The EIIA component of the ascorbate-specific PTS system of Psittacicella poses a problem of mixed chemistry. At the site considered here, methionines and leucines lie among histidines and charged residues, so a binder must cover nonpolar surface while accommodating polar neighbours.

Target sequence: MSVNLKDSLLQNNSIRLKQKVATWQEAVKLGTDILEANGTITPDYYQAILKCEAEHGPYFHLCPGLAMPHARPEDGVKVNSFALVTLEEPVALSDGSLVDVFITLAGADNNSHMNALMQIMSTIEDEESDDGVDLERLRSCSSVEDVIKVIDTYVVTTEE

Starting nanobody (VHH): QVQLVETGGGLVQTGGSLRLSCKASGRIISEFIMGWFRQAPGKERDFVAKIDWDDGSATYADSVKGRFTISRDNASNMVYLLMNNLKPEDTAVYYCAATYRGLLDLDSPEYYLYWGQGTQVTVSS

Modelled complex:
């Protein structure tokens, strides 16, 4: 069973743009608070992300400016879900890497994790760019409608 | 789309060495992790080593640490696995694989998107 990025963000009302926070932990919490309130994760999930980062470093750093906070399916995922948080000012991960786009992933199994990663990368992959990605597509969004247009333009899904 | 082709397998005696090569064709981006996995007959596919395409940092399974070295050459789109001091338990089909960084537990084969067809390594006693 796959998770749909657009449907999840809309159903959970889990898009927060141009936010102000001081730390990456606060940025992650903005996303997980939404998913907790919707019941798609338990409170354990946020804590699990922090624990995994402390043990493994900033594993969820996908590319310059983008992080995909997540923990394991057994760490409190109830329903496959996403949250998108963008920041006015970037925050530093524990290794000093600057991030201003956070896409929290709650995946109920390993296939959901892989499917989710593919959808996220599709939103930013750009064959014309030297580094293969264009995060400005998400960073520049100023409304939910802007986000949906990006997803509709770049993420191709097959009915399952 | 990335296509991966392994070469360099063969028959070698215990204590010997082999170097496996993986040619990647298509677009390799700095966000990729390249890996080697192996599958012995009747066994599951096991993690051997992985390397970050961008900074070259490498991680190894405990069973091969100190004996195997993964490396890559960005200019030629090649990934290598140098296998020294080979043992009979290293006998397997070796697979090159690629995925994006960012998921926890990238030792797991189910997180790899692209796979080669494999090359046989046989270590005789």
């Amino acid at each position: 069973m796959s998770v749909n990025l657009k449907d999840s963000l809309l159903q959970n009302n889990s898009i927060r743009l141009k936010q102000k926070v001081a730390t990456w932990q606060e940025a992650v919490k903005l996303g997980t608070d939404i998913l907790e309130a919707n019941g798609t994760i338990t409170p354990d999930y946020y804590q699990a992300i922090l624990k995994c980062e402390a043990e493994h470093g900033p594993y969820f750093h996908l590319c310059p400016g983008l992080a995909m906070p997540h923990a394991r399916p057994e760490d409190g995922v109830k329903v496959n879900s996403f949250a998108l948080v963008t920041l006015e000012e970037p925050v530093a991960l524990s290794d000093g890497s600057l991030v201003d786009v956070f896409i929290t992933l709650a995946g109920a199994d390993n296939n959901s994790h892989m499917n989710a990663l593919m959808q996220i990368m599709s939103t930013i992959e750009d064959e014309e760019s030297d580094d293969g990605v264009d995060l400005e597509r998400l960073r520049s969004c100023s409304s939910v409608e802007d986000v949906i247009k990006v997803i509709d333009t770049y993420v191709v899904t097959t009915e399952e | 789309q990335v296509q991966l082709v392994e070469t360099g397998g063969g028959l070698v005696q215990t204590g010997g060495s082999l170097r496996l090569s993986c040619k990647a064709s298509g677009r390799i981006i700095s966000e990729f992790i390249m890996g080697w996995f192996r599958q012995a007959p009747g066994k599951e596919r096991d993690f051997v080593a992985k390397i970050d395409w961008d900074d070259g940092s490498a991680t190894y399974a405990d069973s091969v640490k100190g004996r195997f070295t993964i490396s890559r050459d960005n200019a030629s789109n090649m990934v290598y696995l140098l296998m020294n001091n080979l043992k009979p338990e290293d006998t397997a089909v070796y697979y090159c694989a690629a995925t994006y960084r960012g998921l926890l537990d990238l030792d797991s084969p189910e997180y790899y998107l692209y796979w080669g067809q494999g090359t046989q390594v046989t270590v005789s006693s």

All structures and outcomes came from computed models of the complex, not from measurements. Residues are numbered sequentially along each chain, not by an antibody scheme.

In the starting model, the binder's CDR3 made most of the contacts, with CDR1 adding others. Each variant was built on the current lead, initially this design, and replaced it only if predicted to bind better.

## Variant 1: Leu104→Glu

For predicted binding, Leu104→Glu was strongly detrimental. In CDR3, Leu104 had rested against target Cys52, His56, Tyr59 and Arg72, its backbone hydrogen-bonded to His70. Glutamate lay against target His113 instead, and the binder shifted, losing the hydrogen bond from its Arg101 to the backbone of target Leu62. A carboxylate was probably too costly to bury where leucine had been.

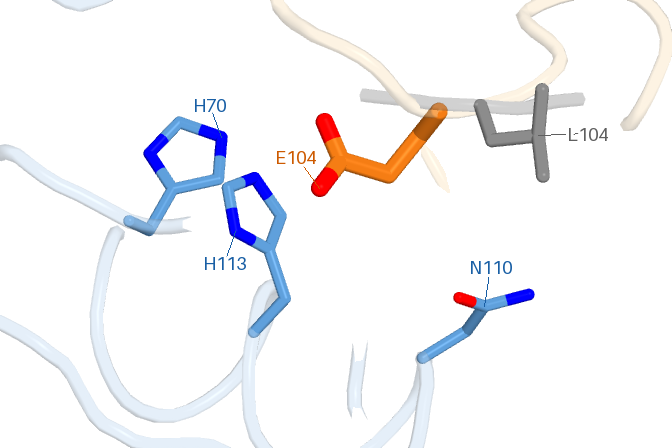
Leu104→Glu, with the old binder laid onto the new pose, shows the old side chain in gray, the new in orange, and target His70, Asn110 and His113 in blue. Here and below, any dashes link polar atoms that lie close in one sampled model; the text follows the consensus of the predictions, so the two can differ.

## Variant 2: Tyr100→Arg/Gly102→Lys

Carrying Tyr100→Arg/Gly102→Lys, the binder was greatly impaired in modelled binding. In CDR3, Tyr100 had covered target Leu117 and Met121 and hydrogen-bonded to Glu125, while Gly102 skimmed Tyr59, Phe60, Leu62, Met68 and His70. The variant could not be placed reliably. Two long cations may have suited this largely nonpolar surface poorly.

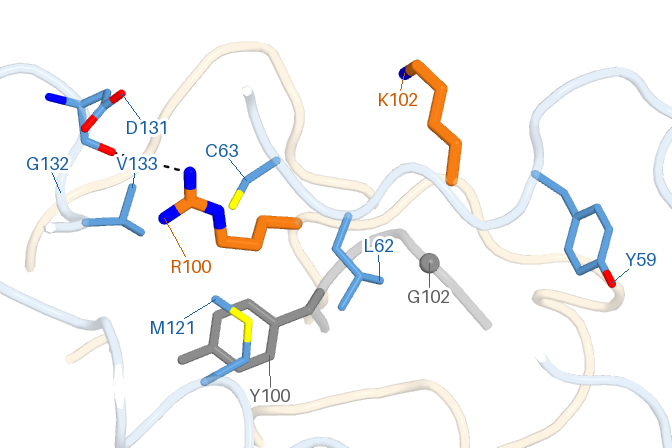
Tyr100→Arg/Gly102→Lys is shown with target residues including Tyr59, Leu62 and Met121.

## Variant 3: Ser108→Asn

In models of the complex, the Ser108→Asn variant bound more favorably than the current lead and replaced it. Serine at this CDR3 position had no consistent partner, whereas asparagine just reached target Asn110. So faint a contact did not clearly explain the gain.

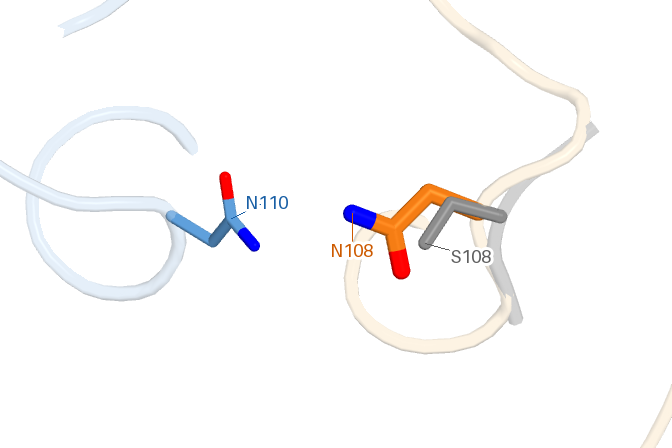
Ser108→Asn is shown with target Asn110.

## Variant 4: Leu103→Val/Leu104→Tyr

Leu103→Val/Leu104→Tyr was predicted to render the binder much less potent at binding. Binder Leu103 had spanned target Met68, His70, His113 and Leu117, but the shorter valine kept only His113. Tyrosine met target Tyr59, His70 and Arg72 without retaining Cys52, His56 or the backbone hydrogen bond. The salt bridge from binder Asp105 to target Arg72 also disappeared, suggesting that the reshaped loop fitted poorly.

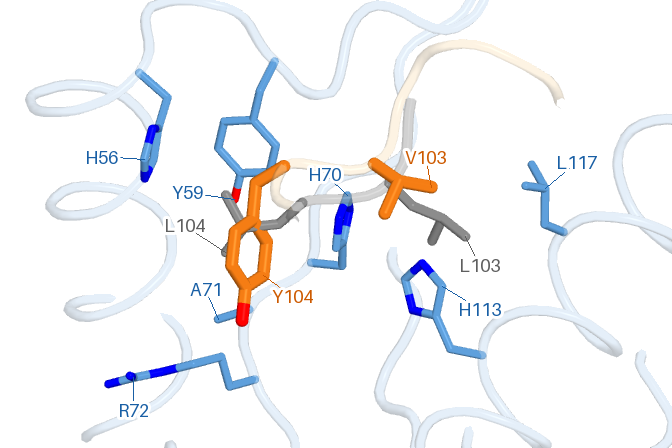
Leu103→Val/Leu104→Tyr is shown with target residues including Tyr59, His70, Arg72 and His113.

## Variant 5: Arg27→Glu/Tyr100→Glu

For computed binding, Arg27→Glu/Tyr100→Glu was highly detrimental. Arg27 of CDR1 had only grazed target Glu127, whereas binder Tyr100 engaged Leu117, Met121 and Glu125. No dependable arrangement emerged. Repulsion from the two target glutamates and loss of the aromatic ring were both plausible causes.

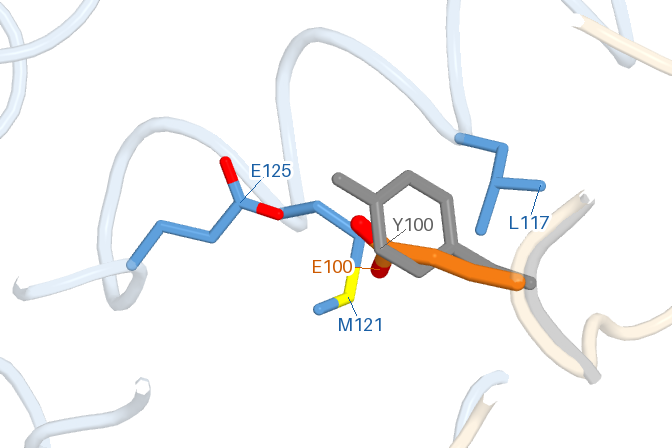
Tyr100→Glu, with the variant laid onto the earlier pose, is shown with target Leu117, Met121 and Glu125.

## Variant 6: Leu103→Gly/Asn108→Ser

With Leu103→Gly/Asn108→Ser, predicted binding was severely impaired relative to the current lead. Glycine gave up the leucine's contacts and merely brushed target Tyr59 and His70, while binder Tyr111 lost its hydrogen bond to target His113. Leaving nonpolar surface uncovered probably hurt, although the return to serine also undid an earlier gain.

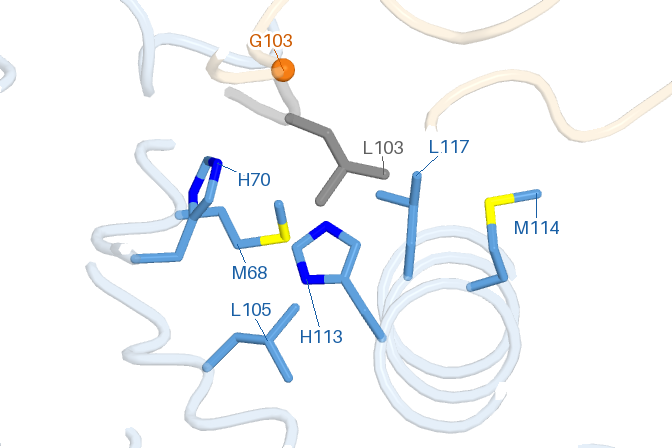
Leu103→Gly is shown with target residues including Met68, His70, His113 and Leu117.

## Variant 7: Leu104→Met/Tyr111→Lys

The modelled Leu104→Met/Tyr111→Lys variant bound less favorably than the current lead. Methionine preserved most of the leucine's contacts, exchanging target His56 for Ala71. Tyr111 of CDR3 had hydrogen-bonded to target Asn110 and His113 and leaned on Met114, but lysine kept only a contact with Asn110. Binder Leu103 also slipped from target Met68 and His70, so the ring may have helped to seat the loop.

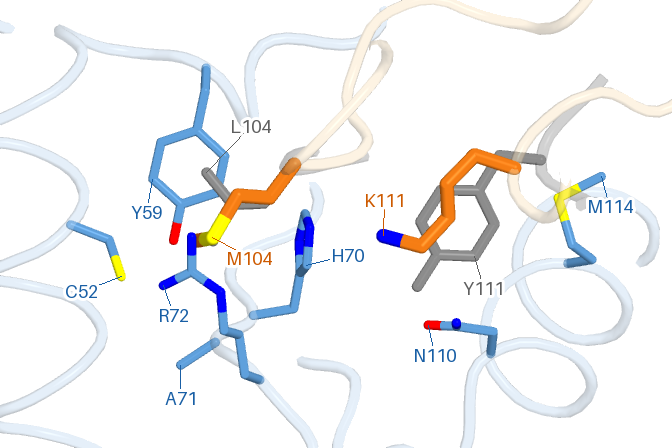
Leu104→Met/Tyr111→Lys is shown with target residues including Cys52, Tyr59, Ala71, Asn110 and Met114.

## Variant 8: Tyr100→Ile/Leu104→Thr

Tyr100→Ile/Leu104→Thr rendered expected binding far weaker. The binder's placement became uncertain. Isoleucine could not reproduce the tyrosine's hydrogen bond to target Glu125, and threonine offered less nonpolar surface for target Cys52 and Tyr59. Either change could have been responsible.

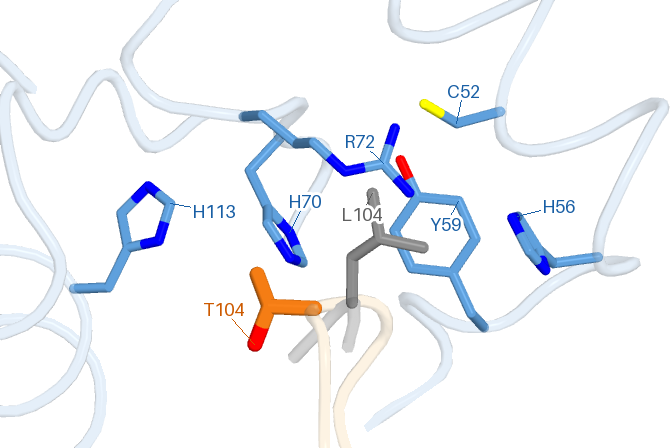
Leu104→Thr, with the variant laid onto the earlier pose, is shown with target residues including Cys52, His56 and Tyr59.

## Variant 9: Arg27→His/Leu104→Pro

For predicted binding, Arg27→His/Leu104→Pro was very detrimental. The model settled on no trustworthy complex. Binder Arg27 had scarcely reached target Glu127, whereas Leu104 used both side chain and backbone, making proline the likelier cause.

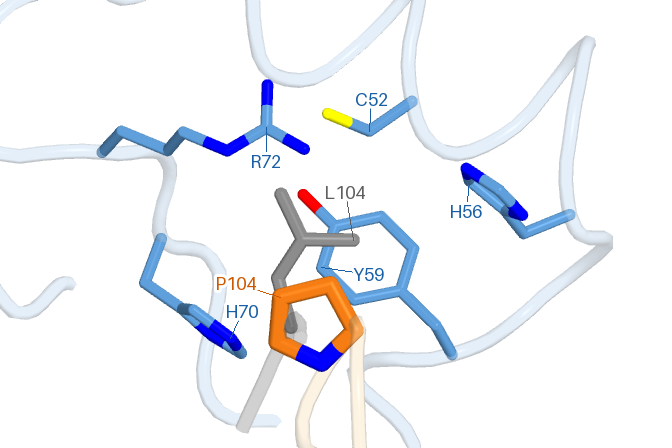
Leu104→Pro is shown with target Cys52, His56, Tyr59, His70 and Arg72.

## Variant 10: Leu104→Pro

Carrying Leu104→Pro alone, the binder was also greatly impaired in computed binding. Its position was again unresolved, so proline sufficed without the mutation at position 27. Proline restricts the backbone and lacks an amide hydrogen, which may have prevented the hydrogen bond to target His70.

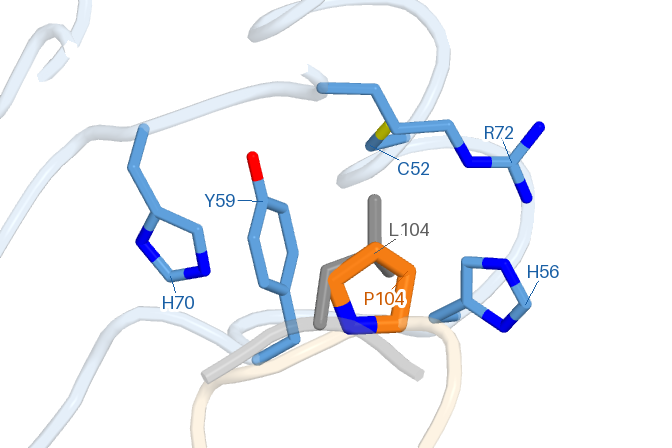
The single mutation Leu104→Pro is shown with target Cys52, His56, Tyr59, His70 and Arg72.

## Variant 11: Glu110→Ala/Tyr111→Gln

In the calculations, the Glu110→Ala/Tyr111→Gln variant bound less favorably than the current lead. These CDR3 positions lost their hydrogen bonds to target Asn110 and His113, keeping only glancing contacts. As in variant 7, binder Leu103 withdrew from target Met68 and His70. This again suggested a supporting role for Tyr111, though neither variant changed it alone.

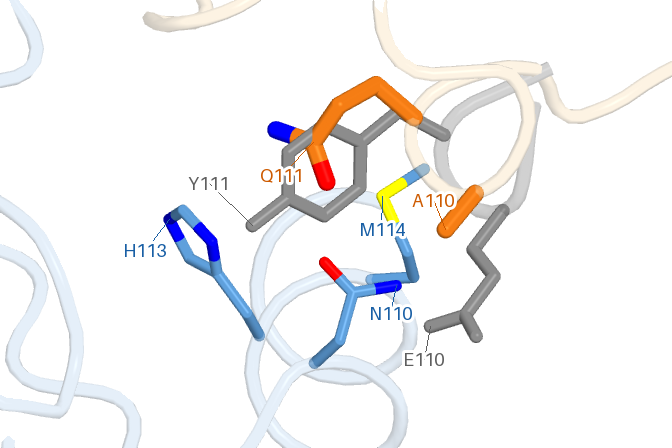
Glu110→Ala/Tyr111→Gln is shown with target Asn110, His113 and Met114.

## Variant 12: Leu104→Ile/Leu113→Tyr

Leu104→Ile/Leu113→Tyr was predicted to make the binder more potent at binding, and both mutations were carried forward. Isoleucine retained the leucine's partners and backbone hydrogen bond. Binder Tyr113, in CDR3, stayed against target Met114 and Met118 and added a hydrogen bond to the Met114 backbone, while binder Glu31 gained contact with target Met121. The new bond was a plausible source of the gain, but the mutations were not tested separately.

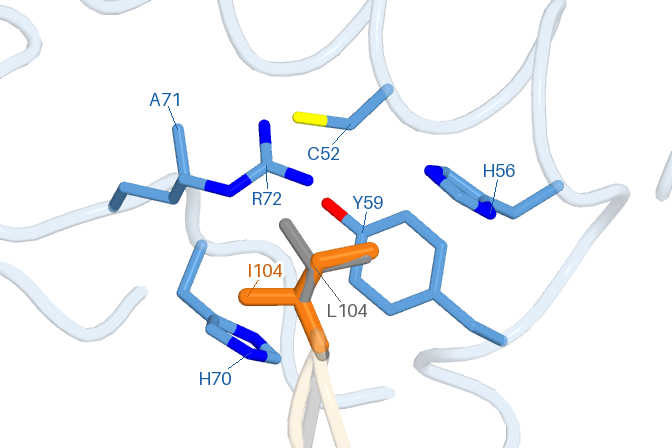
Leu104→Ile is shown with target residues including Cys52, His56, Tyr59, His70 and Arg72.

## Variant 13: Arg101→Ala/Leu103→Pro

For modelled binding, Arg101→Ala/Leu103→Pro was severely detrimental. No reliable geometry was obtained. Alanine removed the side chain that had lain along target Leu62 and hydrogen-bonded to its backbone, and proline may have distorted the loop where leucine had met target Met68 and Leu117.

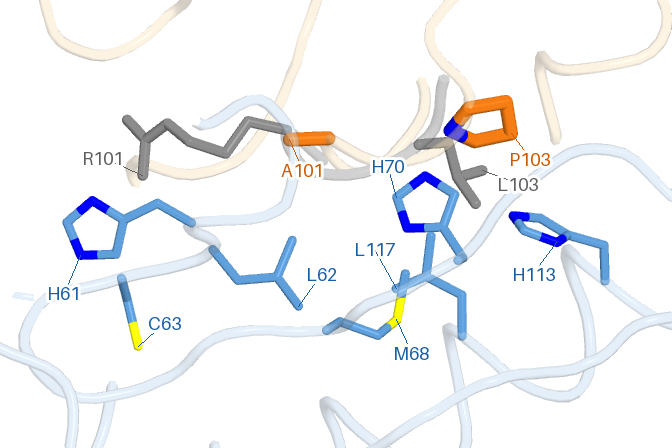
Arg101→Ala/Leu103→Pro is shown with target residues including Leu62, Met68, His70 and Leu117.

## Variant 14: Gly102→Arg

With Gly102→Arg, the binder fell far below the current lead in predicted binding. It could not be positioned with confidence. Glycine had lain close to target Tyr59, Phe60, Leu62, Met68 and His70, probably leaving no room for a long, charged side chain, a reading consistent with variant 2. Light contact need not mean that a position is free to vary.

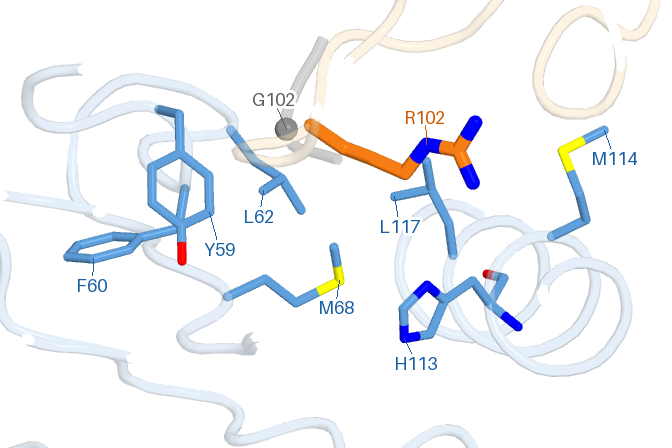
Gly102→Arg, with the variant laid onto the earlier pose, is shown with target residues including Tyr59, Phe60, Leu62 and Met68.

## Variant 15: Ser30→Leu/Glu31→Tyr

In the modelled complex, the Ser30→Leu/Glu31→Tyr variant bound more favorably than the current lead and was retained. In CDR1, Ser30 had hardly reached target Asp131, whereas leucine lay against it and the two backbones hydrogen-bonded. Tyr31 kept target Cys63, gave up Met121, and added Pro64, Val133 and a hydrogen bond to Asp131. Broader nonpolar contact, new hydrogen bonds and removal of a negative charge near Asp131 may all have contributed.

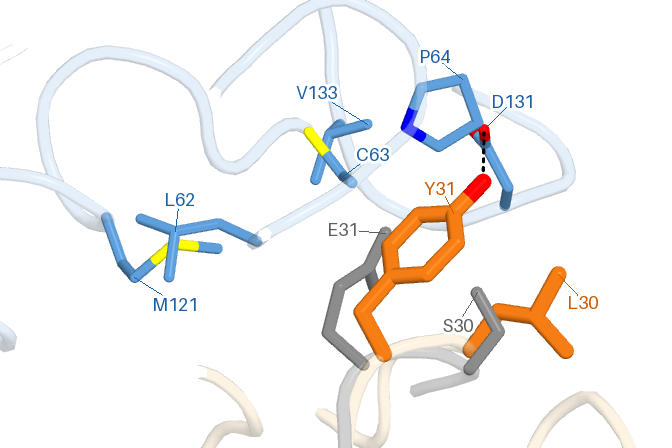
Ser30→Leu/Glu31→Tyr is shown with target residues including Cys63, Pro64, Asp131 and Val133.

## What the target asks of a binder

Variant 15 was the best design overall, combining Ser30→Leu/Glu31→Tyr/Leu104→Ile/Ser108→Asn/Leu113→Tyr. Its interface was modelled with confidence, and its predicted binding was far better than that of the starting nanobody.

Final sequence: QVQLVETGGGLVQTGGSLRLSCKASGRIILYFIMGWFRQAPGKERDFVAKIDWDDGSATYADSVKGRFTISRDNASNMVYLLMNNLKPEDTAVYYCAATYRGLIDLDNPEYYYYWGQGTQVTVSS

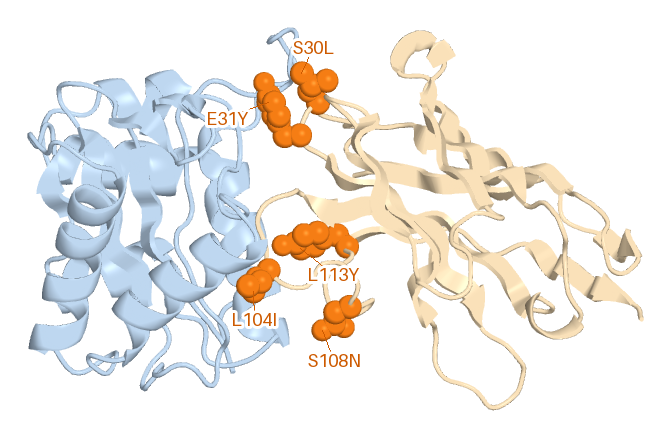
The final complex shows the target in pale blue and the binder in pale orange, with side chains that differ from the start as orange spheres.

The predictions favored a CDR3 core of glycine at 102, leucine at 103, and leucine or isoleucine at 104, whose backbone bonded to target His70. Around it, binder Arg101 met target Leu62, Asp105 paired with target Arg72, and Glu110 bonded to target Asn110. Asparagine was preferred to serine at binder position 108.

Tyrosines at binder positions 100, 111 and 113 combined nonpolar contact with hydrogen bonding, as did the Leu30 and Tyr31 pair in CDR1. The predictions disfavored variants that put charge at 100, 102 or 104, put proline at 103 or 104, shortened Leu103, or replaced Tyr100 or Tyr111, although several of these changes were seen only alongside another mutation.